# Edits to an antibody Fv directed at a DNA cytosine methyltransferase

A strand lysine, with a long aliphatic stem and a charged tip, sat among hydrophobic and acidic residues at the site examined on a DNA (cytosine-5-)-methyltransferase from Pseudomonadota.

Target: MLTPQFLLPLAAKLVIDLFAGGGGASTGIEQAIGRPVDAAINHDADAIGMHEVNHPQTKHYRADIREVDPLAVTKGELVGLLHASPDCTHHSQALGGQPRNGEIRSLAWIVIRWAGKTQPDVITLENVEQMMQWSPLIAKRDPATGRAITLDRITDPATGKATFRVAEPGEVVPRGNQFLVPDPKRKGRNWRRFIQALRDLGYKV

Starting Fv: VH: QVQLQESGPGLVKPSQTLSLTCSFSGFSLIKDPAMLGWIRQPSGKGLEWLAYIITTGKIGYNPSLKSRLTISKDTSKNQVSLKITSVTAADTAVYFCARYVLRGLEYWGQGTLVTVSS VL: DIQMTQSTSSLSASVGDRVTITCRASQRIDKDVAWYQQKPGKAVKLLIYYASNLQSGVPSRFSGSGSGTDYTLTISSLQQEDFATYFCQQDYSEPYTFGQGTKLEIK

Computed backbone of the complex, before any changes:
């Protein structure tokens, strides 16, 4: 279903690396196209610091990508290649914490926002296996009671450790205070919506 | 092949509005998104950044002058304009337009002198 | 606003000399510094981008260095055509301020 578009020589157009790591993906891109990556963005100061050492000709943005205006980065220039590689170290595996499906949703919307605003000729995505299984979020339910789990922290009387409070019988928990998990019944639905959004912007996927 | 050319009034009286125009060749505001800026230089002094426009809609102004500045585009004429209201002798300068690329201000016009004098 | 300070407004040097021009930012700017050359009657020319990268078509005698708040432009062997005014500019945050300029005069 997903075929990466071919990397082409991009003589006069920008090459942008979203969620740039220490420079490995950018090195591979530079080898393939024969010139430097123009811009790299990541909030992680250590990753950007490594990238700067390896790619001194690249403009580096040490910022939360959600707060970066794509048009301010491109400065009105055309984009030939937009590359995004979700950092696998940012995948949500928080024990006792909320799953990081919000991060996957943010990544998808970042790609769509950049695609809509800068209209890259080619978009390449790496490490998208979890995005392909991306599902709508639903409230986590306590297995014993079936009631929603909240974001209110308590001490578990049985273990003495911090945990999340189970809703009281009849309590209506606002969505902002629900512990959210992926809906297993809708596996891959949001990925298909993401792909359709790219197609609506004119991309072949 | 990108070229920029400023035009302005040469002489402006105090309290009036200064209008400047930047004309381009080598790219089209209709077809080519671009980021264009205005910089000025009083005689014997340094460069002062004034404003930019990204032709797809974003505008930035120097905050110290923001209340007096208006930057605009005219896509049919392939031009960008800057207006400075309520001018004084302190606005006497050479005015440059320039095009940003990712690395910096790569393309500059030759500049046009504007003198504010009674 | 980030202030860019070129503490030397004028330098005199001879052809063949090594010349260093300094620029200090009022805060850390992550090497988002460009250097420009201005000559009378000519368009302003970008020399160095991102503190240390030489722009295409600029002679290799020009170089840039620095990090944090302190940046330098170096001309390793001054030529007659290098007589000009040199500006630094930060591209870290708006407003994109310039230094005051350093005029390089040939003895």

All structures were predicted, and each effect came from comparing computed interfaces rather than from measurement. Numbering ran sequentially along each chain, without an antibody scheme. Binder residues are marked heavy or light; all others belong to the target.

## Heavy L102F

Heavy L102F improved predicted binding over the starting Fv, which could not be placed reliably on the target. The new CDR-H3 phenylalanine lay against L14, D38, A39, K59 and V73. Its flat ring probably filled this partly hydrophobic pocket better than leucine could. The variant became the working design.

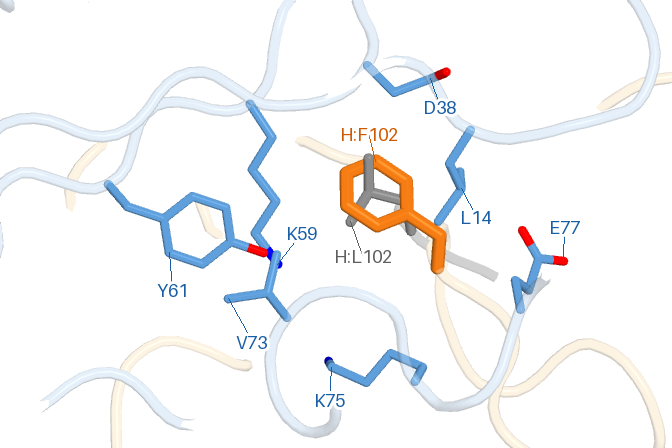
Heavy L102F near target L14, D38, K59 and V73, with the old side chain gray, the new one orange and target residues blue. Each close-up shows one of several predicted models, with close polar atoms joined by dashes; the text follows the consensus of the predictions, so the two can differ.

## Heavy K58S

Heavy K58S was computed to be strongly unfavorable. The CDR-H2 lysine had rested against D69, whereas the serine variant had no dependable binding mode. Serine presumably lacked the reach and positive charge suited to that acidic loop residue, and lysine was retained.

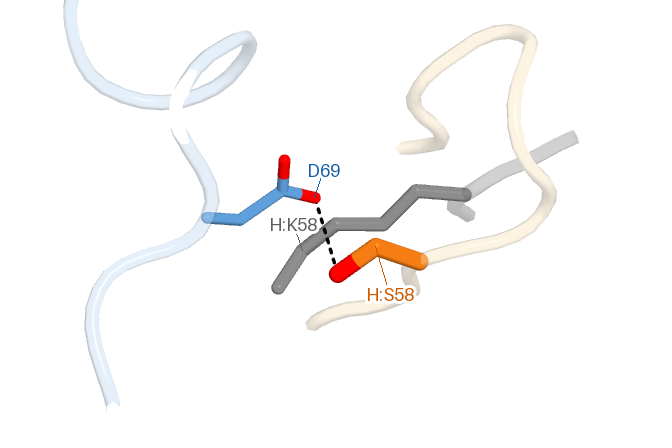
Heavy K58S beside target D69.

## Heavy Y100F

Predicted binding was essentially unchanged by heavy Y100F, which was not adopted. The CDR-H3 tyrosine had leaned on K75, but phenylalanine only grazed it. Heavy P33 gained contact with L78 while heavy T56 lost contact with L71. The hydroxyl appeared to contribute little overall.

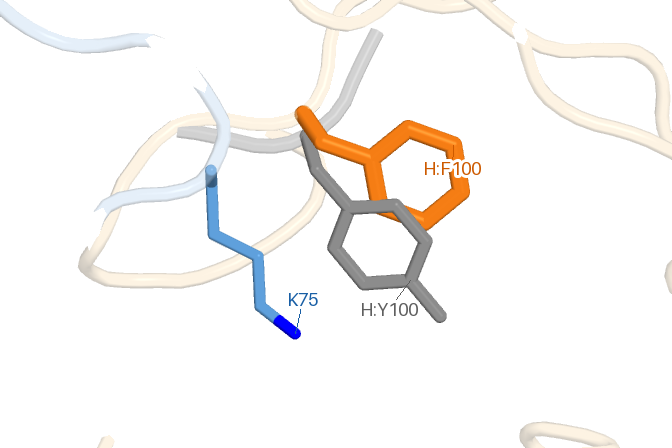
Heavy Y100F beside target K75.

## Heavy V101R/light D32S

The heavy V101R/light D32S variant was a better predicted binder and became the working design. In CDR-H3, arginine preserved valine's contact with E77 and added a salt bridge to it. In CDR-L1, serine gave up aspartate's salt bridge to K59 and scarcely reached that residue. Heavy P33 gained L78, heavy T56 lost L71, and light D91 lost a salt bridge to K75. The new charge pair may have outweighed these losses, but neither edit was tested alone.

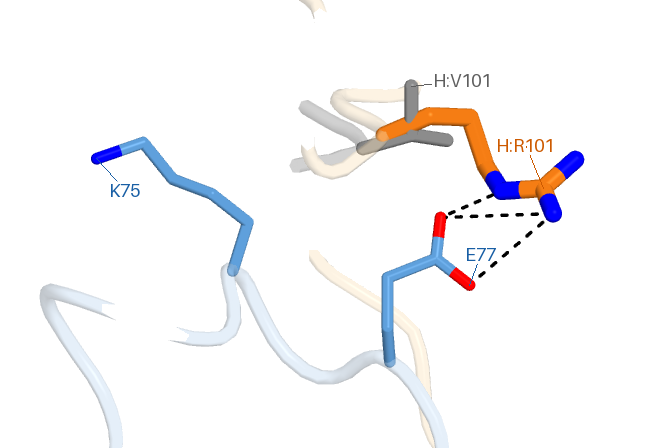
Heavy V101R with target K75 and E77.

## Heavy F102Q

Heavy F102Q was predicted to impair binding and was dropped. Glutamine kept the backbone hydrogen bond to E77 and the contact with L14, but no longer met D38, A39, K59 or V73. Light Y50 also lost its hydrogen bond to the H60 backbone. A flexible, polar amide seemed a poor substitute for the ring in this pocket.

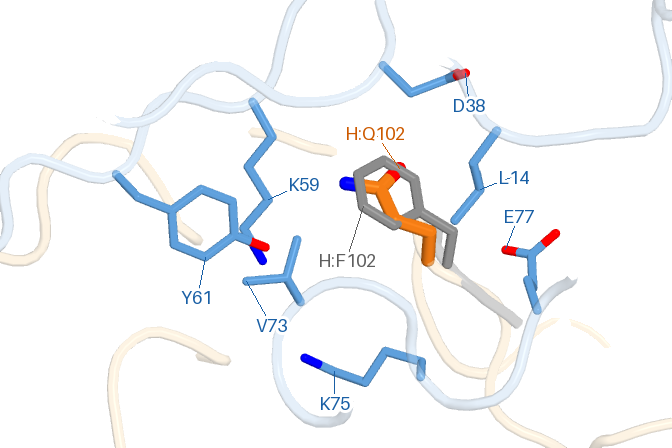
Heavy F102Q among target L14, D38, K59 and V73.

## Heavy K58Y/F102Y

The predicted effect of heavy K58Y/F102Y was strongly negative. In the working design, heavy K58 touched L71 and formed a salt bridge with D69, while heavy F102 occupied the pocket. Removing the charge and adding a ring hydroxyl together left no reliable complex, so their shares of the loss could not be separated. Neither was kept.

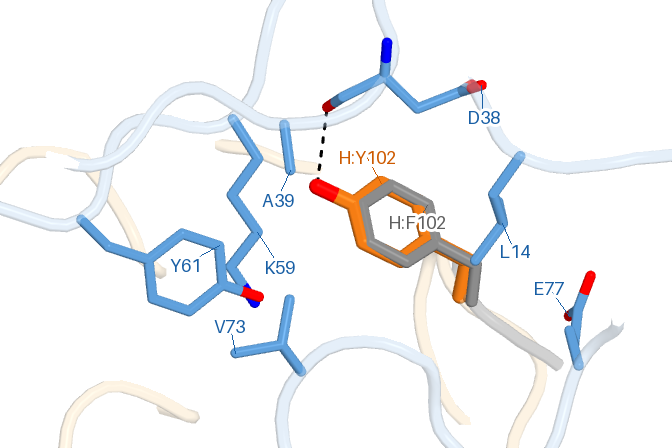
Heavy F102Y with target L14, D38, A39 and K59.

## Heavy F102T

Heavy F102T sharply reduced predicted binding and was rejected. The model no longer settled on a docking arrangement. Threonine, short and branched near the backbone, probably could not span the surface from L14 to K59 that phenylalanine had covered.

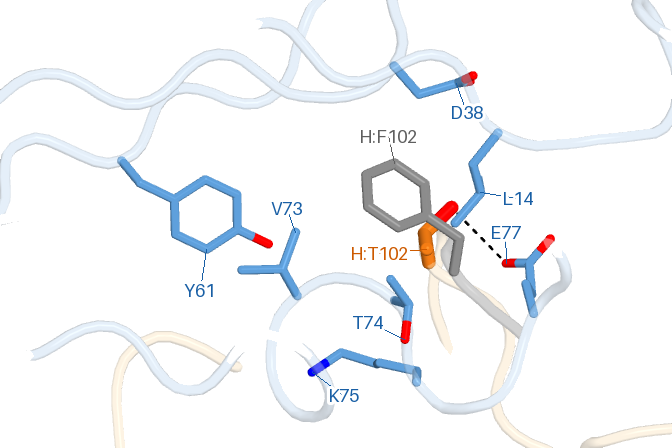
Heavy F102T near target L14, D38 and V73.

## Heavy F102E

With heavy F102E, predicted binding stayed about level. The Fv docked differently, however, and glutamate formed a salt bridge with R141 in place of the ring's contacts. The result therefore gave no evidence that the original pocket accepted an acid, and phenylalanine stayed.

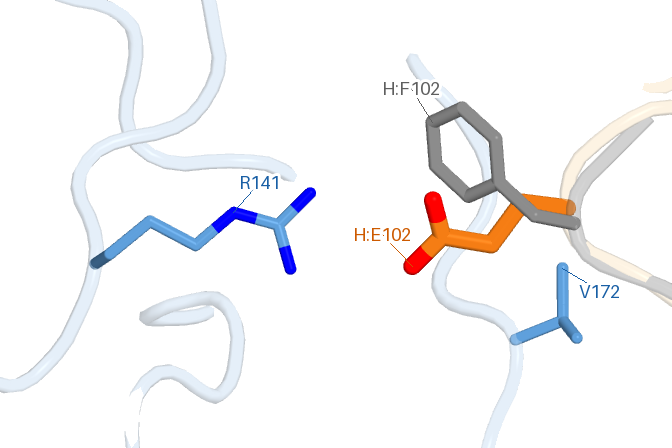
Heavy F102E near target R141 and V172, with the old binder laid onto the new pose.

## Heavy K58N/F102W

Heavy K58N/F102W gave a much poorer predicted binder and was discarded. No trustworthy placement remained. Asparagine could not supply the salt bridge to D69, and tryptophan may have been too bulky for the pocket around L14 and V73; either or both could have been responsible.

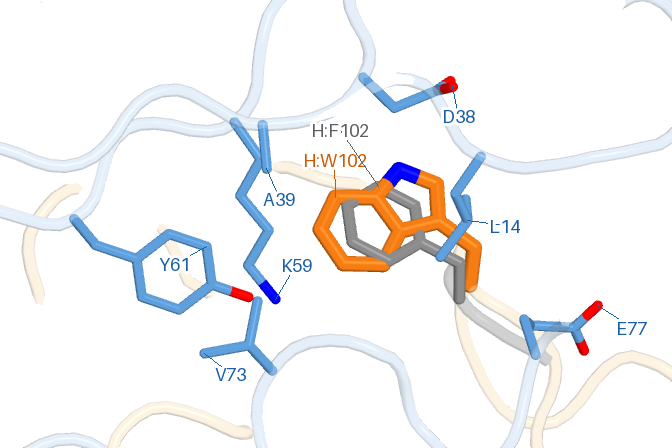
Heavy F102W among target L14, A39, K59 and V73.

## Heavy F102L

The reversion heavy F102L was computed to be unfavorable and was not kept. Leucine reached L14 and D38 but lost A39, K59, V73 and the backbone bond to E77. Light S32 and light N53 gained hydrogen bonds to K59 and the P56 backbone, respectively, while light Y50 traded its bond to the H60 backbone for contact with Q57. Hydrophobicity alone apparently did not replace the ring's shape.

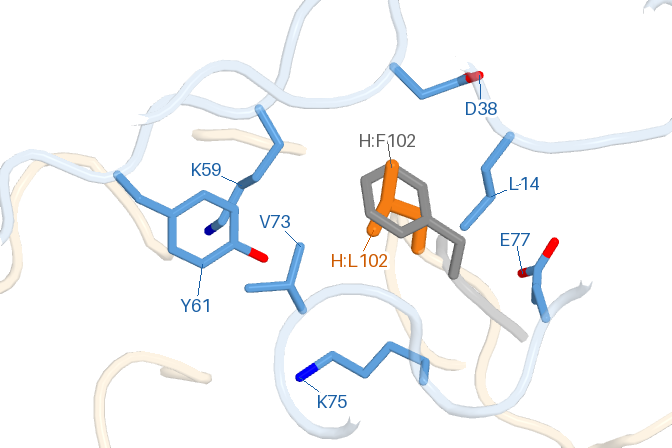
Heavy F102L with target L14, D38, K59 and V73.

## Heavy F102P/light Y50Q

Predicted binding was reduced by heavy F102P/light Y50Q, and the working design stood. Proline touched L14 and E77 and made a backbone hydrogen bond to K59, but covered less of the pocket. In CDR-L2, glutamine retained K59 and bonded further to H60, while losing tyrosine's interactions with E52 and T58. Heavy R99 gained a salt bridge to E77 and light N53 a bond to the P56 backbone, but heavy K58 no longer lay against D69. The new polar contacts may not have repaid the lost packing, though the two edits' effects were not separable.

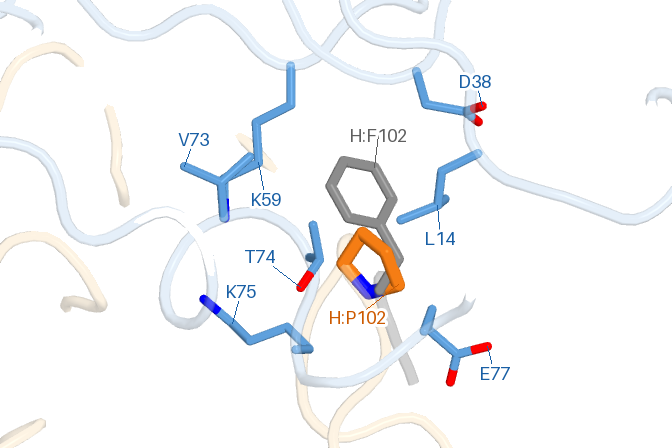
Heavy F102P near target L14, K59 and E77.

## Heavy M35E

Heavy M35E was predicted to impair binding severely and was set aside. The CDR-H1 methionine had lain along K75. Although glutamate might have been expected to pair with that lysine, no credible complex emerged, suggesting that nonpolar contact mattered more here than opposite charge.

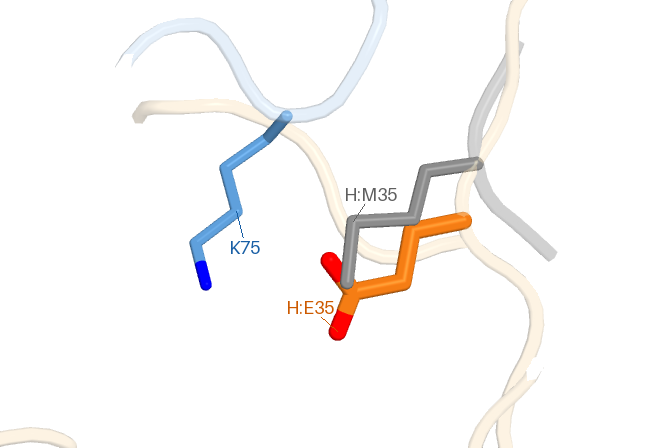
Heavy M35E beside target K75.

## Heavy P33N/F102Y

Heavy P33N/F102Y had a large negative predicted effect and was not carried forward. In CDR-H1, asparagine kept proline's contact with L78 and added G76. Tyrosine stayed in the pocket, losing A39 but gaining T74 and a hydrogen bond to the D38 backbone. These contacts did not explain so large a decline.

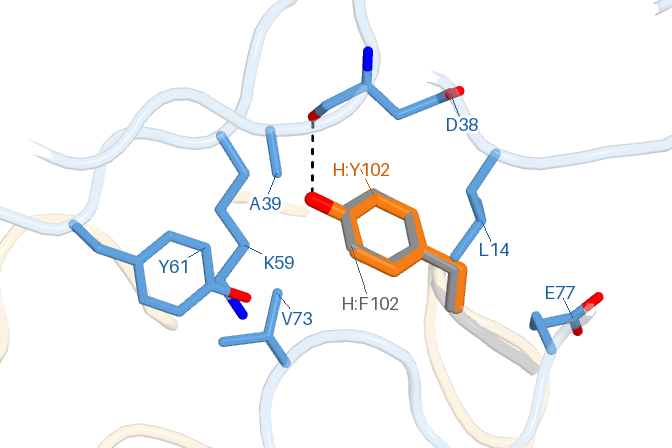
Heavy F102Y among target L14, D38, A39 and V73.

## Light Y50N

Light Y50N made no appreciable difference to predicted binding, and tyrosine was retained. Asparagine lost the hydrogen bonds to E52 and the H60 backbone, but stayed against K59 and bonded to the T58 backbone. A smaller polar group thus seemed able to serve along this stretch.

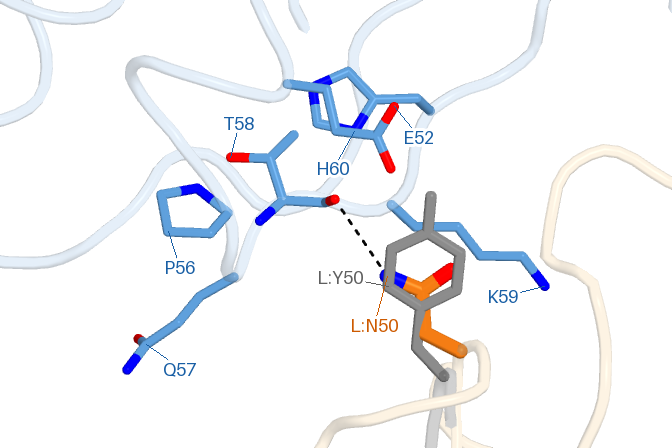
Light Y50N with target E52, T58, K59 and H60.

## Heavy F102Y

On its own, heavy F102Y greatly reduced predicted binding and was rejected. Tyrosine again reached T74 and bonded to the D38 backbone, but lost both A39 and V73. Accommodating the hydroxyl may have drawn the ring away from these nonpolar residues. This edit could have sufficed to explain the losses in both paired variants that contained it.

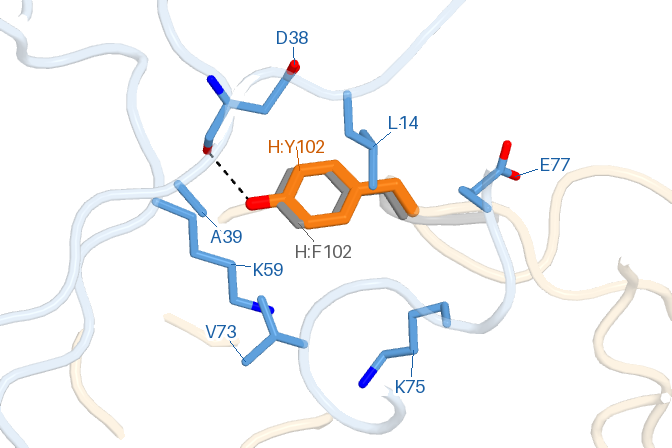
Heavy F102Y near target D38, A39, K59 and V73.

## Heavy F102K

Heavy F102K was computed to be highly unfavorable, so phenylalanine remained. The Fv could no longer be positioned with confidence. Despite nearby D38 and E77, a flexible charged chain probably could not replace the ring against L14, A39 and V73.

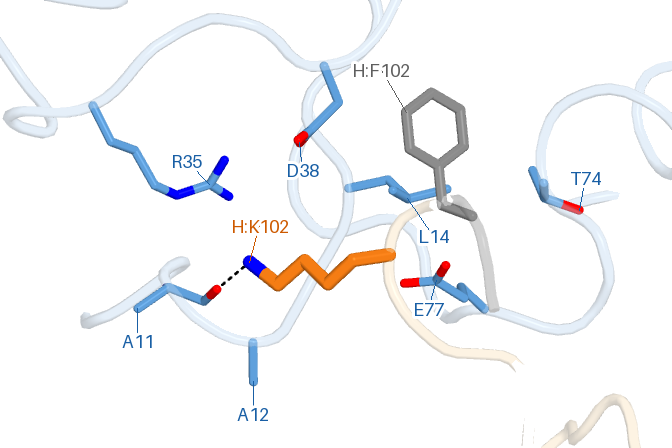
Heavy F102K with target L14, R35, D38 and E77.

## Light S32H

Light S32H was predicted to improve binding and entered the working design. Where serine had only brushed K59, histidine lay against Y61 and hydrogen-bonded to the H60 backbone. Heavy F102 also gained a backbone bond to K59. The imidazole likely suited this strand by offering both a flat surface and a polar nitrogen.

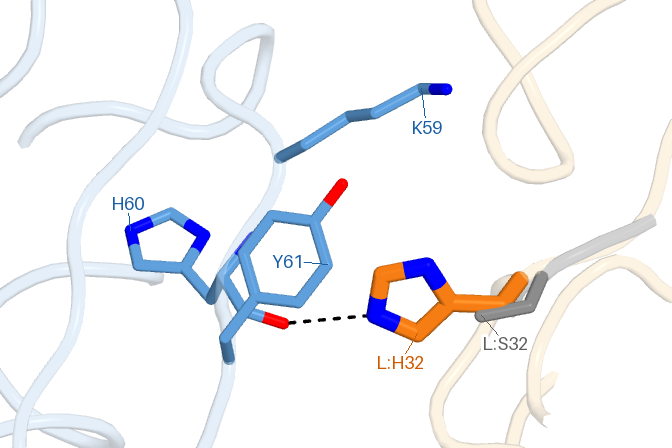
Light S32H beside target K59, H60 and Y61.

## Heavy V101R/heavy L102F/light D32H

The best design combined heavy V101R/L102F with light D32H, reached by way of serine. It was a far better predicted binder than the starting Fv, and its interface was modelled with moderate confidence.

Final Fv: VH: QVQLQESGPGLVKPSQTLSLTCSFSGFSLIKDPAMLGWIRQPSGKGLEWLAYIITTGKIGYNPSLKSRLTISKDTSKNQVSLKITSVTAADTAVYFCARYRFRGLEYWGQGTLVTVSS VL: DIQMTQSTSSLSASVGDRVTITCRASQRIDKHVAWYQQKPGKAVKLLIYYASNLQSGVPSRFSGSGSGTDYTLTISSLQQEDFATYFCQQDYSEPYTFGQGTKLEIK

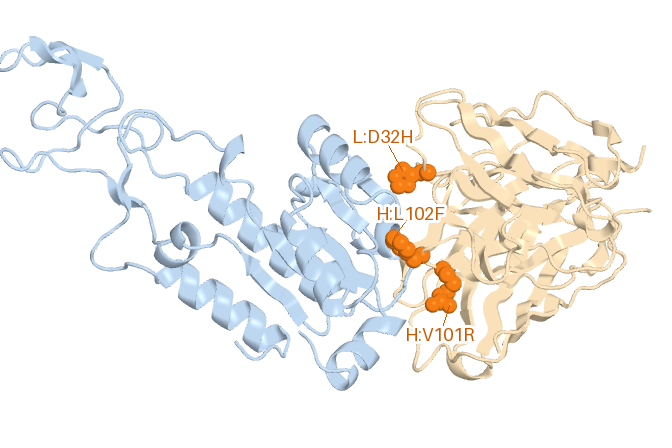
The final complex, with the target pale blue, the binder pale orange and side chains that differ from the start as orange spheres.

At this site the predictions favored phenylalanine at heavy 102, seated among L14, D38, A39, K59 and V73, with backbone bonds to K59 and E77. They also favored long basic side chains at heavy 58, facing D69, and probably at heavy 101, facing E77, although that arginine was introduced only in a pair. Methionine at heavy 35 suited K75, and histidine at light 32 suited H60 and Y61. Light Y50, light N53 and light D91 completed the contacts along Q57 to H60. Light 50 tolerated asparagine, and heavy 100 tolerated phenylalanine.

The predictions argued against serine at heavy 58, glutamate at heavy 35, and smaller, polar or basic replacements for heavy F102, including even the added hydroxyl of tyrosine. Glutamate there maintained predicted binding only with a different docking arrangement.